Side-chain replacements in a minibinder for a periplasmic heavy metal sensor

The target is a bacterial periplasmic heavy metal sensor.

Target sequence: MKRLSSLTVAMFAATMLVAQPPAQQPPRAKPAERLAQFKKLKLIETLDLDEKTAEKFFVRYNEGQKKIDQARHDLRTAIGELEAAIRANVSDAELTAKTQAATKALQQLSSATLERLESVRSLLNPQQYAKLVVFEVRFIEGLQRAMLERQRPPLRERDRRRVPPLEEPD

Starting binder sequence: MDVEDFTDEEYEKLVYRMFAGKGDKSPEKKERIKPLLKIIATPELTKEFVMFLFGMTPEEADRFLK

Here is the predicted structure of the unmutated complex.
Amino acid sequence: MKRLSSLTVAMFAATMLVAQPPAQQPPRAKPAERLAQFKKLKLIETLDLDEKTAEKFFVRYNEGQKKIDQARHDLRTAIGELEAAIRANVSDAELTAKTQAATKALQQLSSATLERLESVRSLLNPQQYAKLVVFEVRFIEGLQRAMLERQRPPLRERDRRRVPPLEEPD
Amino acid sequence: MDVEDFTDEEYEKLVYRMFAGKGDKSPEKKERIKPLLKIIATPELTKEFVMFLFGMTPEEADRFLK
């Protein structure tokens, strides 16, 4: 019945847009922003946060997230520049410098991720902290799977032509 | 891991895969966290969340979030 749940959510969103008088409907938030807010809601549920703890937690968590987002952006930029340098067959010296920039950016992302965990540890009991660590790992794994699925090449031309197997109508 | 380019369909598929039906169903816990769920996000997103996570219908979610 998971398919019915997905259809229900789609119908709900459409119903809300149509059925809401008299106010103008705001534009829907971008998917990345909606995912970030879903993550916060899931953290509240997973860690069973009360309001006072949640307030302190999200101040620190959001600060750490900004640093992680910046570090991820810097890594993406450094990798893009390294890829371009490889394609351009730049000097060994330039290649080495861009490689070092990329590995430094990777280390900075790793450090920022661990620092966010540490920044909230004192607000949580050991069970809550363990649940947070598991949650963060599983969340990253889910994102990685989604990104790999998105980047998976479309079926090869031969594979697509095999998908009506009987009479290749083309 | 940047999802900024996701379409709404890609977002819904991701959220469904990661979260659908995976919430703690304890009535006491739902009531305990409900006030905070309503503060953190827009009413639209909070309703979407409880529908996905707890398997509520729209009507059940409306009653829960009242």
């Amino acid at each position: 019945m998971k398919r019915l749940s997905s259809l229900t959510v789609a119908m709900f969103a459409a119903t809300m847009l149509v059925a809401q008088p008299p106010a103008q409907q705001p534009p829907r938030a971008k998917p990345a922003e909606r995912l970030a807010q879903f993550k916060k809601l899931k953290l509240i549920e997973t860690l069973d946060l009360d309001e006072k703890t949640a307030e302190k937690f999200f101040v620190r968590y959001n600060e750490g997230q900004k640093k992680i987002d910046q570090a991820r952006h810097d890594l993406r930029t450094a990798i893009g520049e390294l890829e371009a340098a490889i394609r351009a067959n730049v000097s060994d010296a330039e290649l080495t410098a861009k490689t070092q920039a990329a590995t430094k950016a990777l280390q900075q992302l790793s450090s920022a991720t661990l620092e966010r965990l540490e920044s909230v540890r004192s607000l949580l009991n050991p069970q809550q902290y363990a649940k947070l660590v598991v949650f963060e790992v599983r969340f990253i794994e889910g994102l990685q799977r989604a990104m790999l699925e998105r980047q998976r090449p479309p079926l090869r031309e031969r594979d697509r032509r095999r998908v009506p197997p009987l009479e290749e109508p083309d | 891991m940047d999802v900024e380019d996701f379409t709404d369909e890609e977002y819904e598929k991701l959220v469904y895969r990661m979260f659908a039906g995976k919430g703690d169903k304890s009535p006491e816990k739902k009531e305990r966290i409900k006030p905070l769920l309503k503060i953190i996000a827009t009413p639209e997103l909070t309703k979407e969340f409880v529908m996905f996570l707890f398997g509520m219908t729209p009507e059940e979610a409306d009653r829960f979030l009242k």

All structures and binding effects described here are inferred by computation, and none has been measured.

Within the binder, V3L and I33L together decrease predicted affinity for the target. Loop residue V3 rests against the target's A32 and L35, whereas L3 meets its M147. In helix 2, L33 keeps the same target partners as I33, I44 and E45. The binder shifts, and its L36, L37 and L53 each lose some packing. Even conservative replacements can apparently disturb the fit, though either could be responsible here.

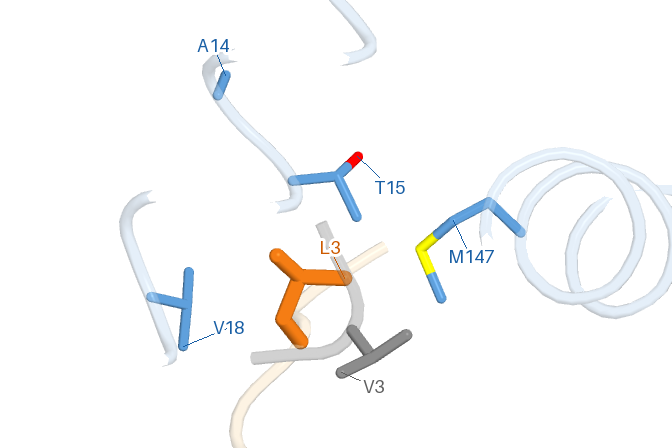
V3L near target A14, T15, V18 and M147, with the old binder laid onto the new pose, the old side chain gray, the new one orange and target residues blue. These views use one predicted model apiece and draw its polar contacts as dashes; the text goes by what most predictions agree on, which may be fewer bonds.

The thing to know about M18W is that it weakens the modelled interaction. Both side chains reach from helix 1 to the target's F139 and G142, but with tryptophan the binder moves and its neighboring F19 loses target F139. A flexible methionine probably fits this spot more easily than a broad, rigid ring.

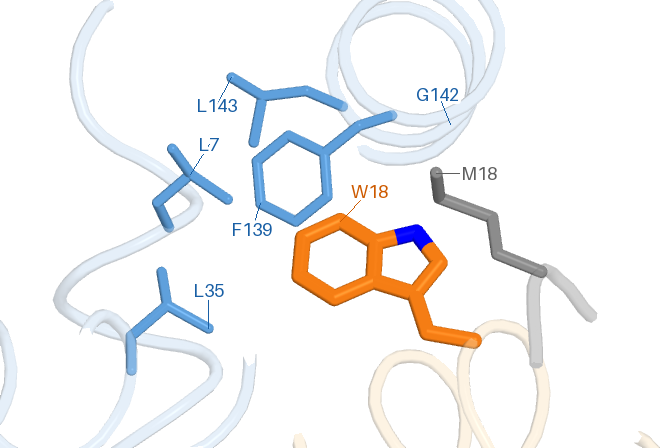
M18W with target L7, L35, F139, G142 and L143.

Relative to the best design so far, still the starting one, the variant with D2E and F19E is predicted to bind far worse. Before the change, loop residue D2 forms a salt bridge with target R76, and F19 in helix 1 nestles against target F38, K42 and F139. The variant cannot be placed reliably on the target. Putting a charge among aromatic rings is the likelier cause, but the pair does not isolate it.

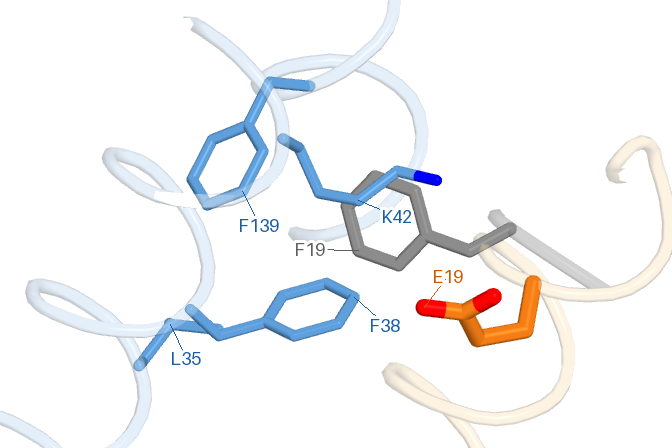
F19E with target L35, F38, K42 and F139.

The D8H replacement in helix 1 hardly alters predicted affinity and is not kept. A salt bridge to target R34 becomes a hydrogen bond, and the histidine also touches target R28 and P31. Meanwhile the binder's E12 pairs with that same arginine, which may make up for the lost charge.

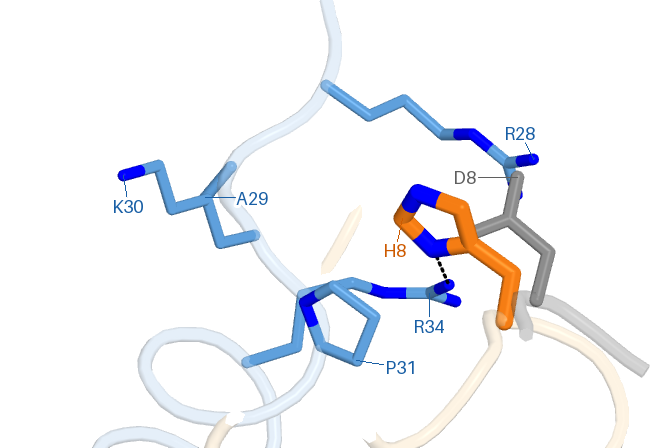
D8H with target R28, A29, K30, P31 and R34.

Taken together, K29H and R32K in helix 2 weaken the computed interaction. K32 preserves the salt bridge to target D48. K29 also reaches D48 and hydrogen-bonds to the backbone of target E45, while H29 only leans on E45. The binder shifts, and its D24 loses a backbone hydrogen bond to that glutamate too. Lysine's reach may matter at position 29, although R32K could contribute.

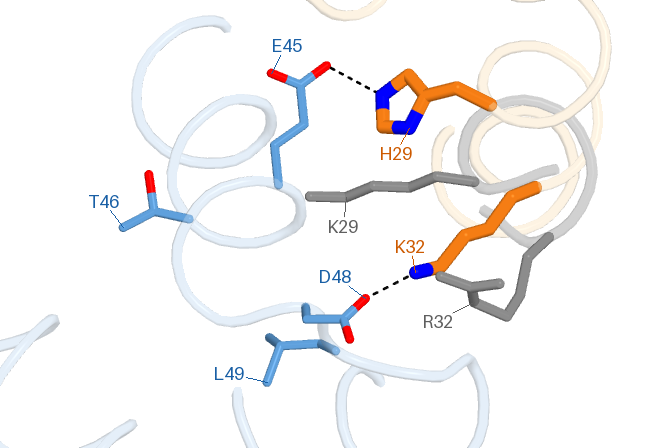
K29H and R32K with target E45, T46, D48 and L49.

Compared with the best design so far, F49I is expected to bind worse. F49 extends from helix 3 to the target's F38, L41 and K42, but isoleucine meets only target Q37. The binder settles differently and gives up some helix 2 packing, suggesting that a shorter, branched side chain cannot fill the ring's place.

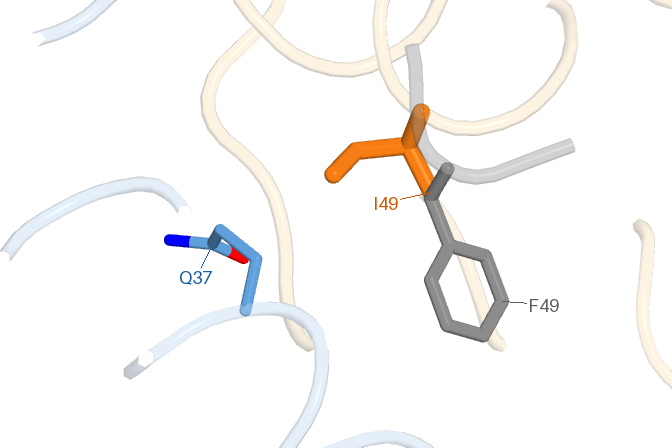
F49I with target Q37, the old binder laid onto the new pose.

In the binder's first loop, F6L greatly increases predicted affinity. Phenylalanine lies against the target's M147 and R150, whereas leucine sits against its P31 and L35. A compact aliphatic side chain seems to suit this nonpolar patch, even though binder L45 and E48 lose touch with target F38. F6L is carried forward.

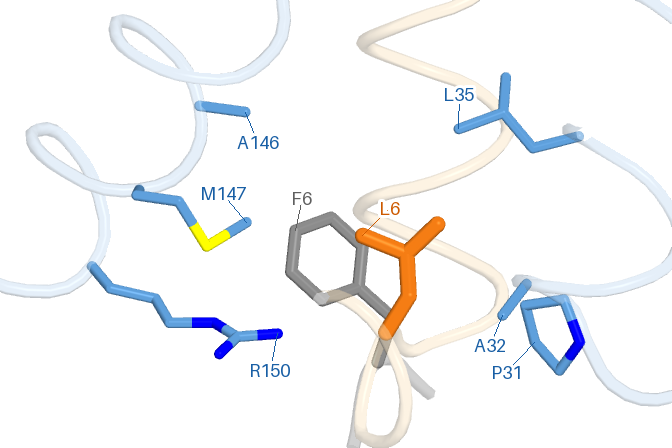
F6L with target P31, A32, L35, A146, M147 and R150.

What matters about E10L with D24P is that the pair sharply weakens the modelled interaction. In helix 1, position 10 trades a salt bridge with target R150 for contact with target A146. In the following loop, proline still touches target E45, but the backbone hydrogen bond is gone. Binder D5 also loses its bridge to R150, and binder K29 its hold on target E45 and D48. The new contacts apparently do not repay these polar losses.

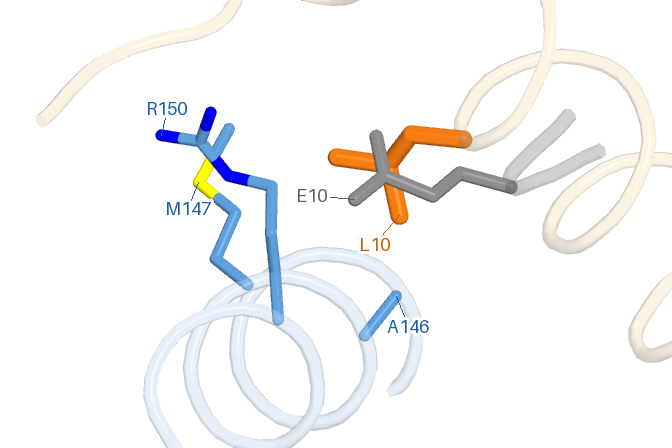
E10L with target A146, M147 and R150.

Against the best design so far, L14F with A41Y is predicted to bind much worse. L14 in helix 1 fits against target L143 and A146, and loop residue A41 against target L41. No dependable arrangement emerges for the variant. Both replacements add bulk, so crowding at either site is plausible.

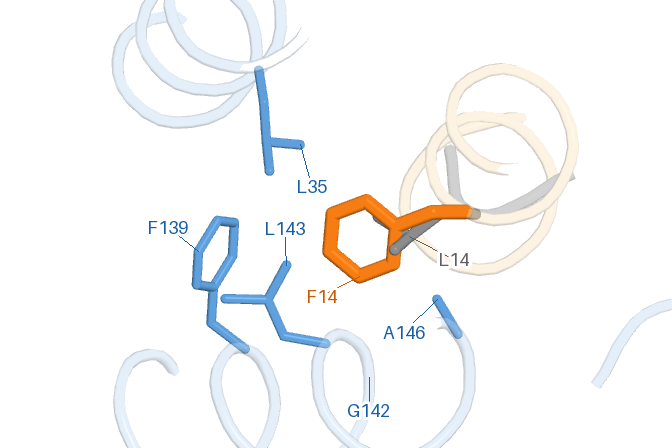
L14F with target L35, F139, G142, L143 and A146.

Combining L14V and L45P greatly decreases computed affinity. The original leucines touch target L143 and A146 from helix 1 and target Q37 from helix 3, respectively, and the variant's position is uncertain. Valine shortens the reach of position 14, while proline lacks the backbone hydrogen a helix normally uses. Either might undermine the fit.

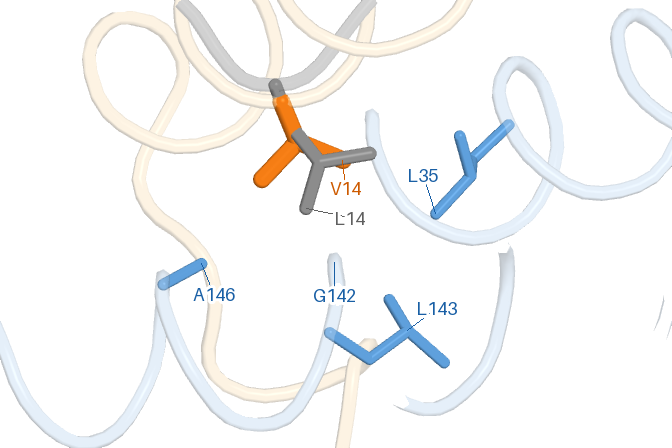
L14V with target L35, G142, L143 and A146, the variant laid onto the earlier design's pose.

The effect of D8F with Y11L is a much weaker predicted interaction. In helix 1, D8 pairs with target R34, while Y11 covers target P31, R34 and L35. The variant yields no trustworthy complex, perhaps because that arginine loses a charged partner and an aromatic neighbor at once.

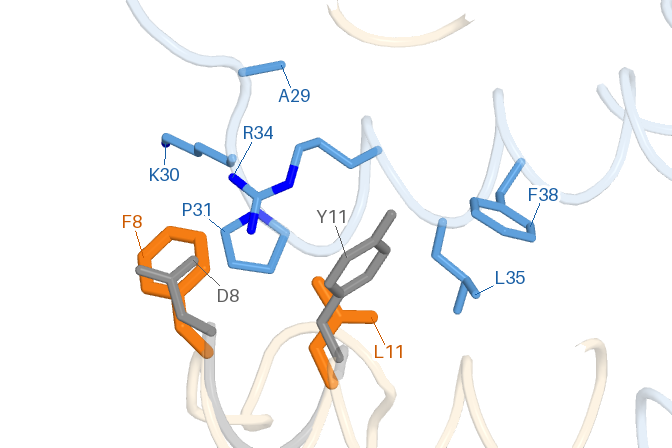
D8F and Y11L with target A29, K30, P31, R34, L35 and F38, the variant laid onto the earlier design's pose.

Relative to the best design so far, Y11I alone is expected to bind worse. Isoleucine retains target P31 and L35 and adds A32, but misses R34. The binder's first loop gains contacts at its tip, yet L6 leaves target P31 and L35, and D5 parts from target R150. The tyrosine may both cover R34 and help seat L6.

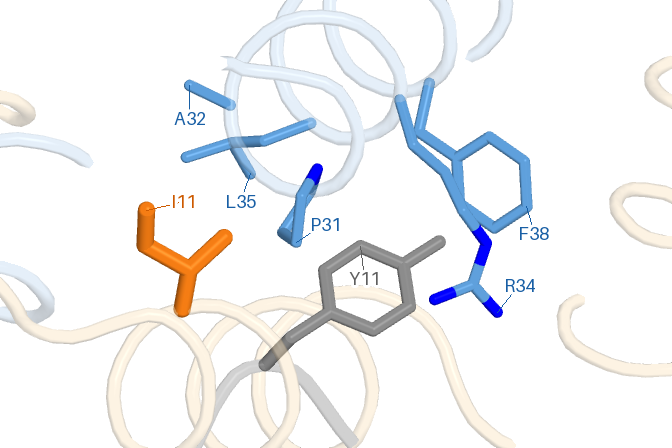
Y11I with target P31, A32, R34, L35 and F38.

Within the binder, R17N plus R32K steeply lowers predicted affinity. R17 in helix 1 bridges to target E149 despite lying near the like-charged target R145, whereas asparagine makes no lasting contact. K32 again keeps its bridge to target D48, but binder K29 loses target E45 and D48. Losing the long, positive R17 is a reasonable explanation, though both variants containing R32K also lose those position 29 contacts, so it cannot be assumed harmless.

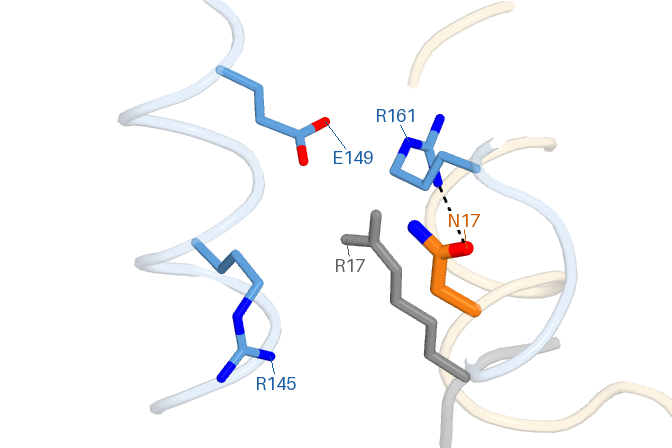
R17N with target R145, E149 and R161.

The thing to know about I40Y is that it strengthens the modelled interaction. From the loop after helix 2, isoleucine touches target K40, L41 and I44. Tyrosine keeps I44 and extends to target A54 and F58, while binder A41 and T42 pick up target Q37. The longer aromatic side chain appears to use nonpolar surface beyond isoleucine's reach. I40Y joins F6L in the best design so far.

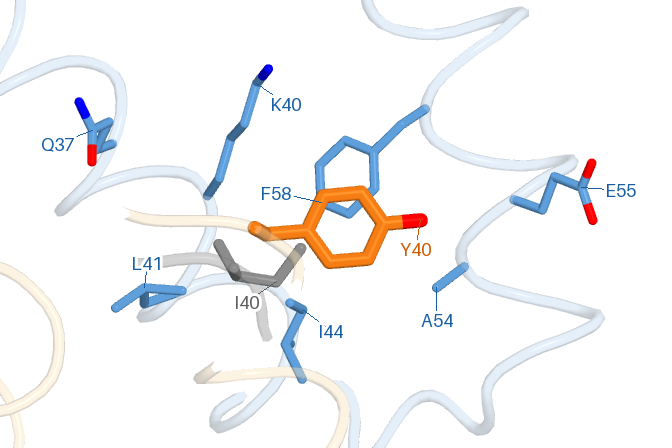
I40Y with target Q37, K40, L41, I44, A54, E55 and F58.

Set beside that design, D2E is predicted to bind about the same and is not kept. Aspartate only grazes target R76, M147 and R150, while the longer glutamate forms a salt bridge with R76. The contacts do not explain why this brings no gain. The result does point to F19E as the main problem in the earlier pair, albeit on a different background.

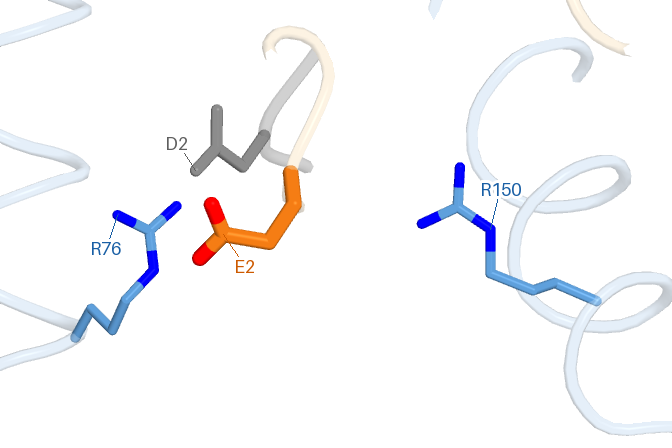
D2E with target R76 and R150.

In helix 3, L45V and F52I together increase predicted affinity, and both are kept. Each smaller side chain retains its target partners: R34, Q37 and F38 for position 45, and F38 for position 52. Binder T42 adds a hydrogen bond to target Q37 and binder M1 reaches target M147, although binder D24 comes close to the like charge of target E45. Trimming may let the helix sit more comfortably, but neither replacement can be credited alone.

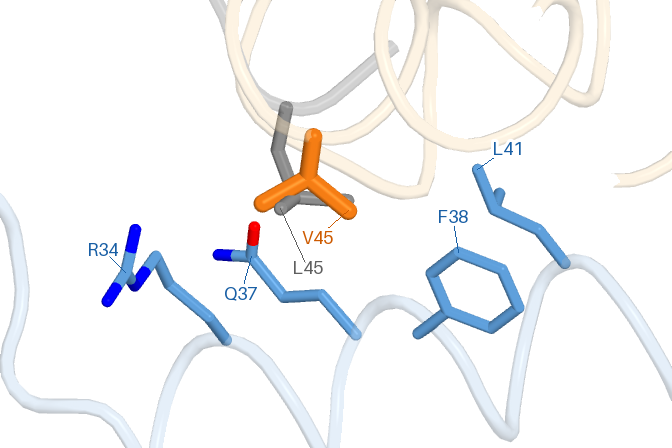
L45V with target R34, Q37, F38 and L41.

The best design overall carries F6L, I40Y, L45V and F52I, and is predicted to bind far better than the starting binder.

Final binder sequence: MDVEDLTDEEYEKLVYRMFAGKGDKSPEKKERIKPLLKIYATPEVTKEFVMILFGMTPEEADRFLK

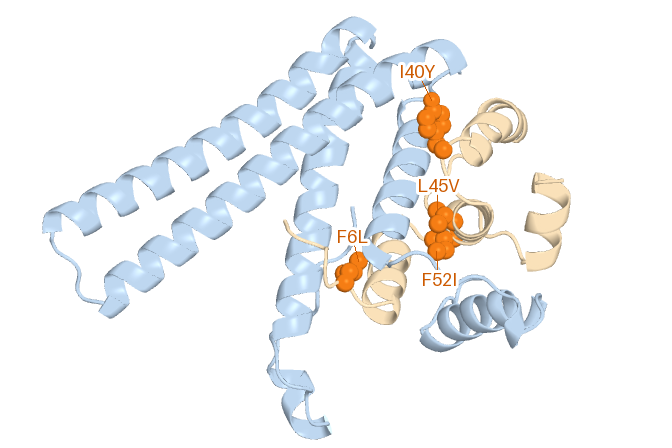
The whole final complex, with the target pale blue, the binder pale orange and the side chains that differ from the start as orange spheres.

Against this target, the predictions favor nonpolar side chains sized to their sites. On the binder, that means leucine at position 6 and tyrosine at 11 beside target P31 and L35, and flexible methionine at 18 against target F139 and G142. Phenylalanines at 19 and 49 suit the surface around target F38 and K42, and tyrosine at 40 spans target I44, A54 and F58. Valine at 45 and isoleucine at 52 are favored as a pair. Leucine is the safest choice at 14, though its alternatives appear only alongside other replacements.

Around this core, the predictions favor keeping polar links: binder E10 to target R150, binder R17 to target E149, and binder D24, K29 and R32 to the target's E45 and D48 region. That evidence also comes from paired replacements. Binder positions 2 and 8 tolerate glutamate and histidine, respectively. The predictions argue against a charge at 19, tryptophan at 18 and aliphatic substitutes for the rings at 11 and 49, and more tentatively against added bulk at 14 or 41 and proline at 24 or 45.